The binder covers a surface of L-2-amino-thiazoline-4-carboxylic acid hydrolase from Cyanophyceae that is made up of several helices, the loops beside them and the exposed edge of a short strand.

Target sequence: MTPITMERFNAASESLGWAYRSLAQQVIHGFFAKHKDFYIEAALKDAAARGMPEEDYYKVLRDGSEDDLARYVAGRPGFGPAPLDPVEPVPTGPEFRQKYNTISLSSYNYCLLKVCRIVDTGPLTQVVSRIVRYHFEDSGYWEKNYLPQIAADKACRFRV

Starting minibinder, 92 residues: GKLKPLKITVTPADPYYEPDEIGVRVQKTDDEYIVVLIIKGKQYTIEFDADADWDDIKEWVKENRGVNLENAFVEELEPGEDPNELFHAQIF

This is the structural model for those sequences.
Amino acid sequence: MTPITMERFNAASESLGWAYRSLAQQVIHGFFAKHKDFYIEAALKDAAARGMPEEDYYKVLRDGSEDDLARYVAGRPGFGPAPLDPVEPVPTGPEFRQKYNTISLSSYNYCLLKVCRIVDTGPLTQVVSRIVRYHFEDSGYWEKNYLPQIAADKACRFRV
Amino acid sequence: GKLKPLKITVTPADPYYEPDEIGVRVQKTDDEYIVVLIIKGKQYTIEFDADADWDDIKEWVKENRGVNLENAFVEELEPGEDPNELFHAQIF
């Protein structure tokens, strides 16, 4: 994560009272809730290009290793403009992620994250970092949803 | 207030949560809303009627468990999808 993304992530976690792990899950879910049509269409296109039924394609994504996914990246078709910025995120240090390096996802979000891995290229950790950066820096969500809430909470405490 | 959950189940929490951390997951099926909270080493699985108003659920959880759901995203599960079947992803 960039320093700005890390600061905003921490502030959002503190304001909501949620563990980092739960906030990361919610950010990922919100991203795919918003952009699912793109990634569902990408999965259909990739499956068709490989001559696979969609059901079999998702089975490979669900059960495949990172090496399997890397091979699928190499053979992928062209996609339209993706929602994520191709700019590489700044890696987070070990001290930030030692206790929170995994999350639990539904089958739906897990499969879409794997599709995102193929479309946007790079390891899952980089793809997740891009999704988190998008949420806090590129989407406007920080300014619209977190800043007003944090400011209101401070104003309320001060006036009590 | 008037809203009541259909069922509350309490189990041990995922050991990756620190005692002072709060975990949140919100899912919806055709039959119910499912709010999963992790608080002080315990997991609360709170089931509400599928027809319950989301704003009322947020209010109930805030009043009865002290957890803010204002920015939570409700995950709508596909028909036949098992809400207890979870997949682990390494993300950081």

All structures and effects described here come from computation, and none has been measured. Each variant is made from the running best and compared with it, and changes always name binder residues.

## Variant 1: E18D + E75M

Binder loop residue E18 forms a salt bridge with target K99, while E75 hydrogen-bonds to target H29, S106 and N109. Predicted affinity is essentially unchanged, and the starting design stays. D18 loses its partner, whereas M75 keeps a backbone bond to H29 and rests against H29 and S106. The lost polar contacts may be worth little, or the new packing may compensate.

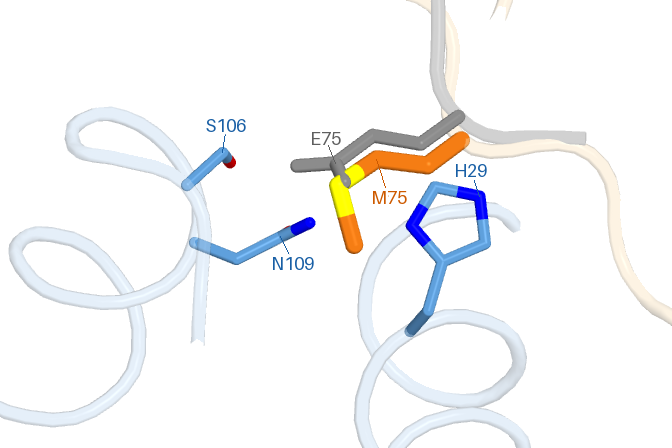
E75M beside target H29, S106 and N109, with the old side chain gray, the new one orange and target residues blue. Only one of the repeated predictions is pictured each time, with dashes for its possible hydrogen bonds; the text follows the consensus of the predictions, so the two can differ.

## Variant 2: E78F + F87H + I91W

In the binder, loop residue E78 has no lasting contact, strand residue F87 lies against target R62, S107 and Y110, and loop residue I91 touches target I103 and V128. Predicted affinity is much higher, making this the running best.

F78 now meets target Y58, S107, Y108 and C111. W91 keeps the isoleucine's contacts and reaches further, to target residues including M1, F9, A24 and F96. H87 retains the phenylalanine's partners. Burying two large rings in mostly nonpolar surroundings probably explains the gain, though neither change is tested alone.

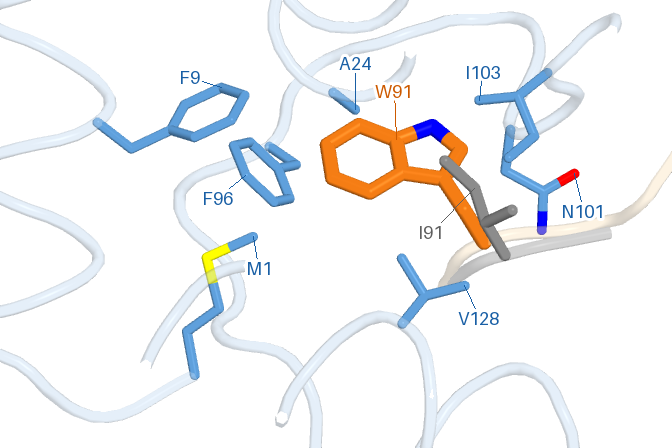
I91W among target M1, F9, A24, F96, I103 and V128.

## Variant 3: F73Y + F78G + H87F

Binder loop residue F73 sits against target Q26, H29, G30, H135 and Y141, while F78 and H87 hold the sites just described. The result is a much lower predicted affinity. Glycine vacates the patch around target Y108, Y73 loses H135 and Y141, and F87 keeps the same neighbors. Lost aromatic packing is the likely cost.

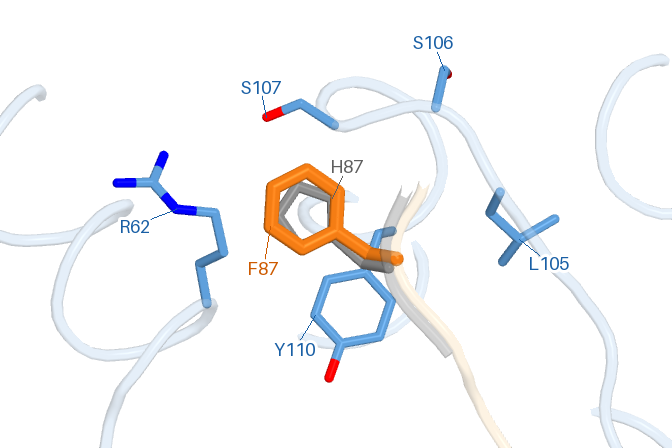
H87F beside target R62, S107 and Y110.

## Variant 4: Y16Q + I22R + F73Y

Binder Y16 touches target R21 and T102, I22 pairs its backbone with target A19, and F73 occupies its helical site. Predicted affinity falls sharply. These loop positions keep their backbone bonds, but Q16 loses its packing and Y73 leaves target H29 and H135. The site may have little room for tyrosine's hydroxyl.

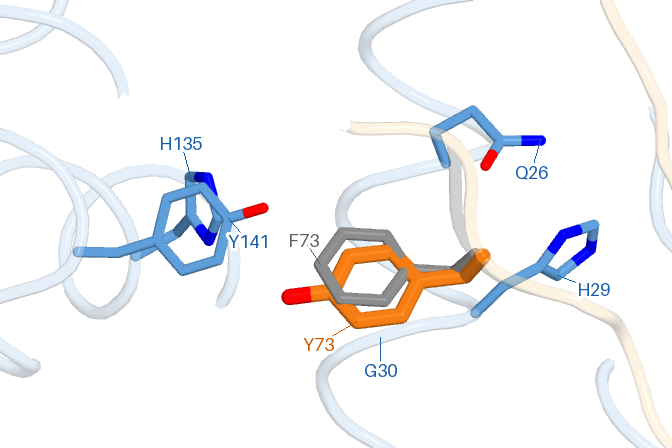
F73Y among target Q26, H29, G30, H135 and Y141.

## Variant 5: E76L + Q90K

From a binder loop, E76 makes a salt bridge to target K36 and a hydrogen bond to target Y108. Strand residue Q90 leans on target N101. With both replaced, predicted affinity is far lower. Leucine still touches Y108 but cannot pair with a charge, and K90 only grazes the target, so either loss could contribute.

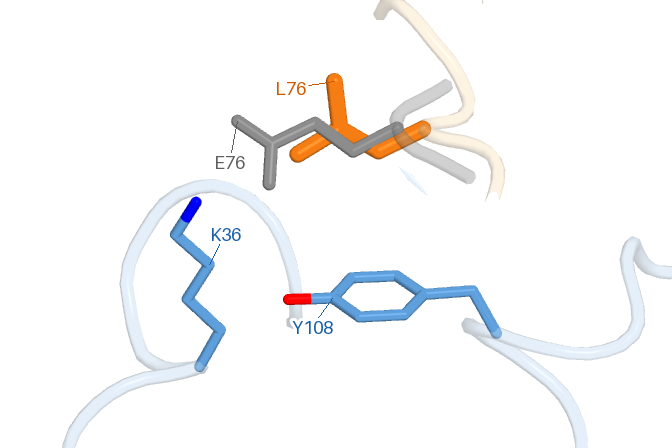
E76L beside target K36 and Y108.

## Variant 6: Y17Q + A72N

In the binder's loops, Y17 lies on target A19 and R21 and hydrogen-bonds to S22, while A72 touches target W18. This pair lowers predicted affinity considerably. Q17 merely brushes A19, and a new bond from N72 to target Q26 apparently cannot make up for the missing ring.

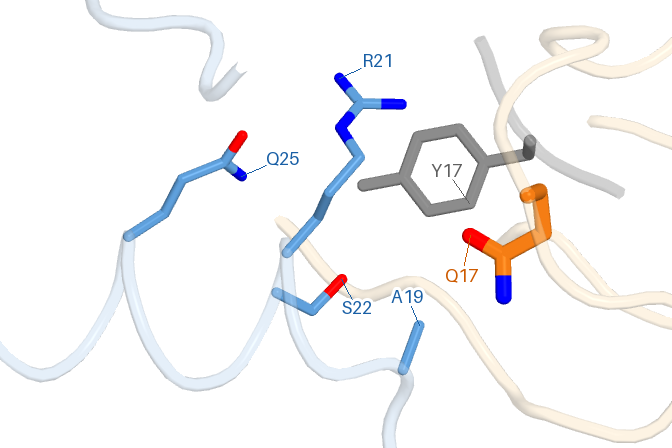
Y17Q near target A19, R21 and S22.

## Variant 7: V24W + Q90N

Binder strand residues V24 and Q90 rest on target W18 and N101, respectively. Predicted affinity comes out much lower. W24 adds contact with target Q26, but binder Y17, A72 and F73 each lose an interaction, suggesting that the indole crowds them. The shorter N90 scarcely reaches N101.

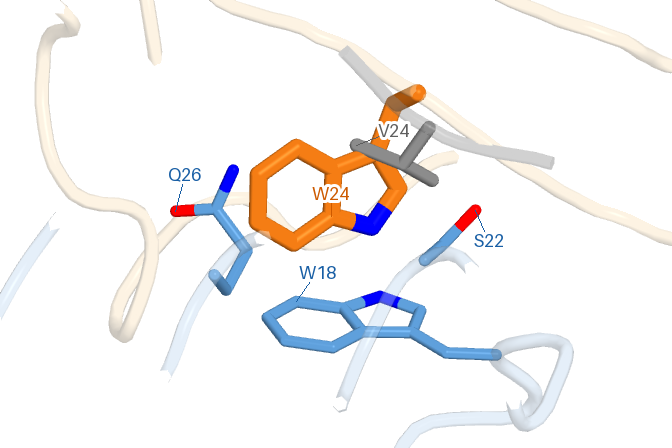
V24W beside target W18, S22 and Q26.

## Variant 8: E75P + E85K + Q90S

Binder E75 hydrogen-bonds to target H29, S106 and N109, E85 skims the target surface, and Q90 meets target N101. Predicted affinity is lower. P75 keeps only its packing against H29, and K85 and S90 make marginal contact. Since methionine is tolerated at 75 in the starting design, proline's constrained backbone or the shortening at 90 may matter more than the lost carboxylate.

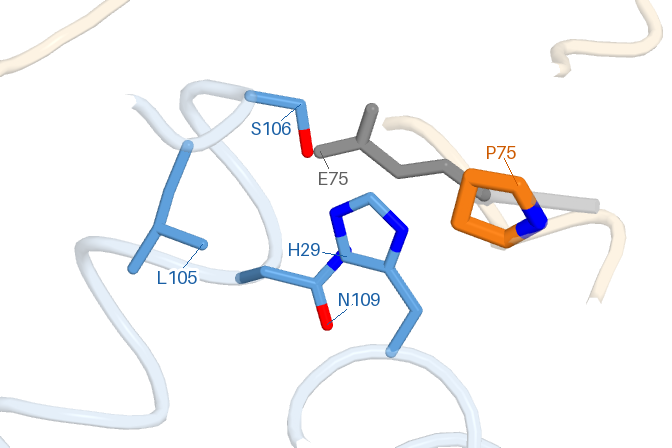
E75P near target H29, S106 and N109.

## Variant 9: G23R + V24T + L86K

Binder G23 lies at the edge of contact with target S22, V24 touches target W18, and L86 covers target S104. A large drop in predicted affinity follows. T24 preserves the valine's contacts, but K86 loosens and R23 approaches the like-charged target R21. Repulsion could explain why binder Y16 and Y17 lose contacts there.

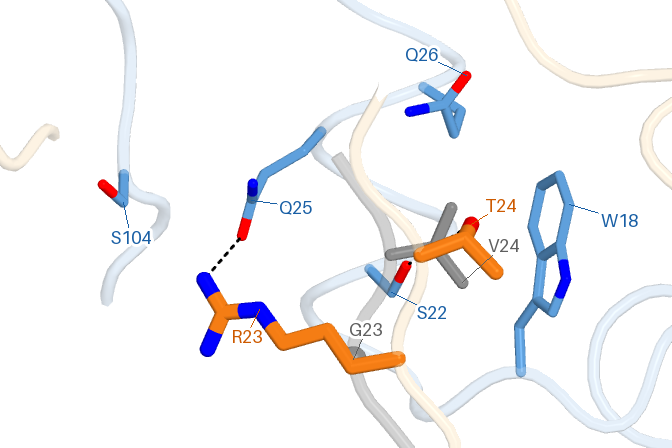
G23R + V24T near target W18, S22 and Q26.

## Variant 10: E18D + E76Q + Q90W

Binder E18 touches target K99, E76 bonds to target K36 and Y108, and Q90 meets target N101. Predicted affinity is much lower. D18 disengages, W90 adds target T102, and Q76 retains only packing against Y108. Glutamine is close to glutamate in size, which hints that the charge at 76 matters.

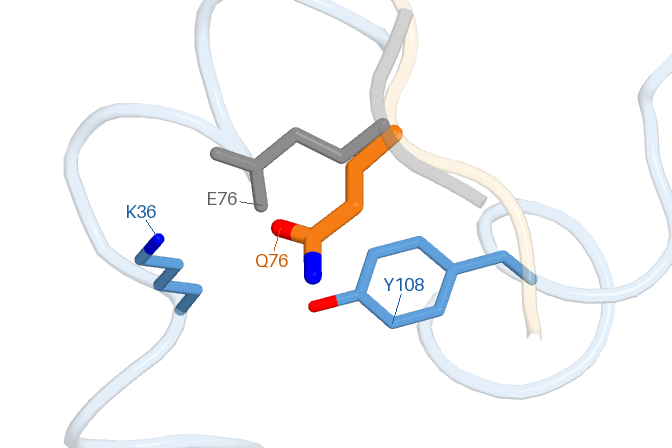
E76Q beside target K36 and Y108.

## Variant 11: H88Q + A89E

On the binder strand that pairs with the target's, H88 touches target T102 and hydrogen-bonds to S104, while A89 makes a backbone bond to target I103. Predicted affinity is higher, and both changes join the running best.

E89 keeps the backbone bond, extends to target Y110 and L124, and hydrogen-bonds to the tyrosine. Q88 simply rests on S104. Glutamate's longer reach plausibly supplies the benefit, although the two changes are not separated.

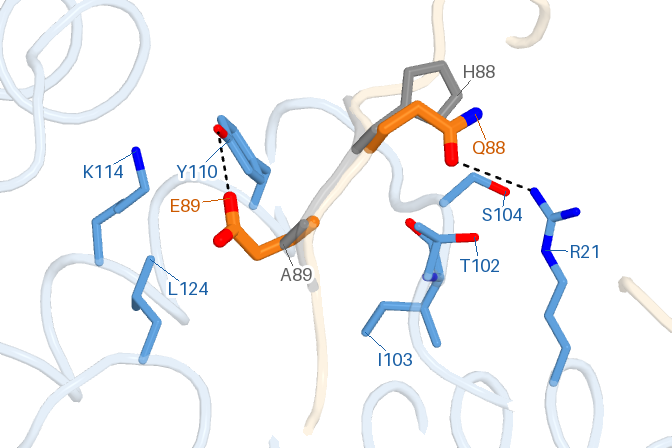
H88Q + A89E near target I103, S104, Y110 and L124.

## Variant 12: E76D + E81D + Q88L

Binder E76 engages target K36, S106 and Y108, loop residue E81 hydrogen-bonds to the backbone of target S107 and Y108, and Q88 touches target S104. Here predicted affinity drops steeply. L88 adds target T102, but D76 keeps only the salt bridge and D81 loses its bonds. Aspartate preserves charge yet seems too short for this network.

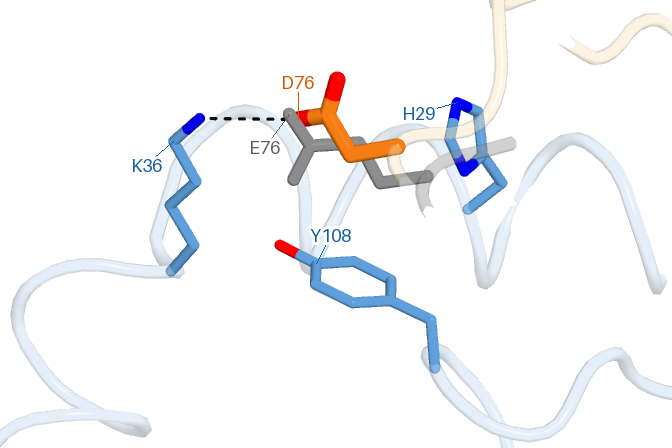
E76D near target H29, K36 and Y108.

## Variant 13: R25H + E70F + L86R

Binder strand residue R25 hydrogen-bonds to target S104, which L86 also touches, while E70 grazes target Y141. Predicted affinity is far lower, and the binder cannot be placed reliably on the target. With the new contacts unknown, the cause remains open.

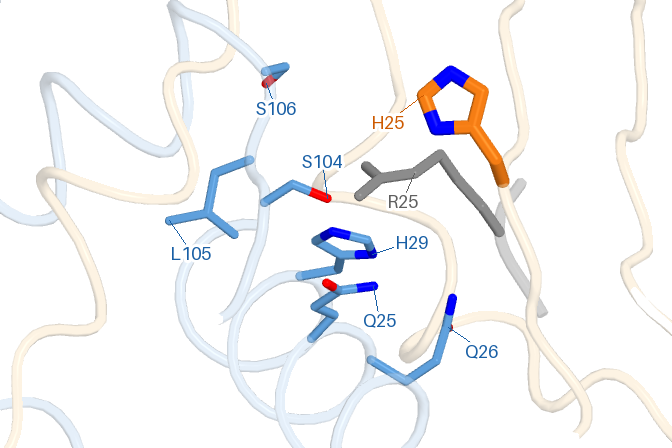
R25H laid onto the earlier design's pose, near target Q26, H29 and S104.

## Variant 14: R25Q + V36K

Binder R25 bonds to both the backbone and side chain of target S104, whereas V36, on another strand, has no stable target contact. The changes lower predicted affinity. The glutamine bonds to target S106 instead, and the lysine finds no partner. Losing the S104 bonds is a plausible cause, though the lysine could act indirectly through the binder's fold.

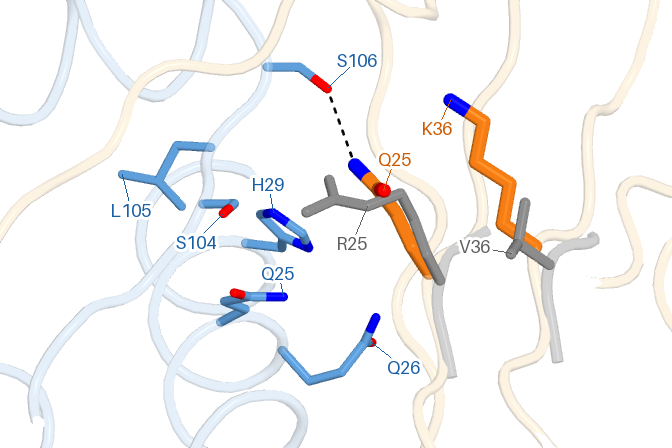
R25Q + V36K with target H29, S104 and S106.

## Variant 15: A72W + F92E

Binder A72 touches target W18, and the terminal F92 lies against target F96, R97 and N101. Predicted affinity ends up much lower. W72 trades W18 for target S22 and Q26, while E92 hardly reaches R97 despite its opposite charge. Excess bulk at 72 and lost ring packing at 92 may both contribute.

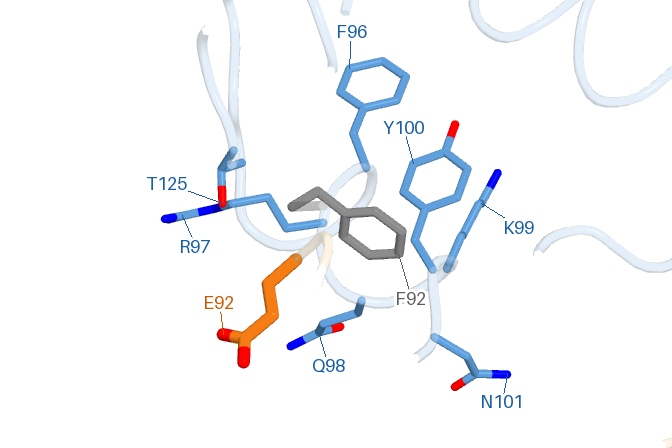
F92E near target F96, R97 and N101.

## Variant 16: I22W + R25H

Binder I22 touches target W18 and pairs its backbone with target G17 and A19, while R25 holds target S104. Predicted affinity is lower by a wide margin. W22 loses the W18 contact and the G17 bond, and H25 makes only glancing contacts. Histidine probably lacks arginine's reach, and tryptophan may distort the backbone pairing.

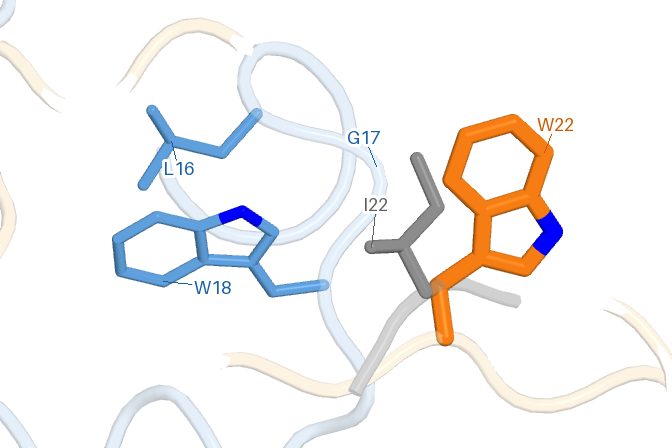
I22W beside target L16, G17 and W18.

## What the target asks of a binder

The best design overall is variant 11, which carries E78F + F87H + H88Q + A89E + I91W and has a much higher predicted affinity than the start.

Final sequence: GKLKPLKITVTPADPYYEPDEIGVRVQKTDDEYIVVLIIKGKQYTIEFDADADWDDIKEWVKENRGVNLENAFVEELFPGEDPNELHQEQWF

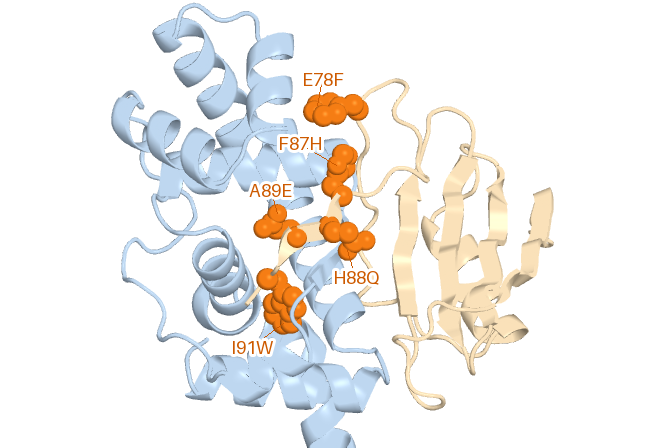
The final complex, with the target pale blue, the binder pale orange and side chains that differ from the start as orange spheres.

The predictions favor a binder that pairs its backbone at 87, 89 and 91 with target L105, I103 and N101, and flanks this pairing with aromatic anchors. Tryptophan at 91 fills the pocket around target F9 and F96, and phenylalanine at 78 covers target Y58 and Y108. Binder Y17, F73 and F92 supply further ring packing.

At polar sites, the predictions favor long side chains: glutamate at 76 for target K36 and Y108, at 81 for the neighboring target backbone and at 89 for target Y110, along with arginine at 25 for target S104 and glutamine at 90 for target N101.

They disfavor bulky replacements at binder 22, 24 and 72, tyrosine at 73, proline at 75, shortened acids at 76 and 81, and positive charge beside target R21. Because every variant combines changes, each of these preferences remains an inference.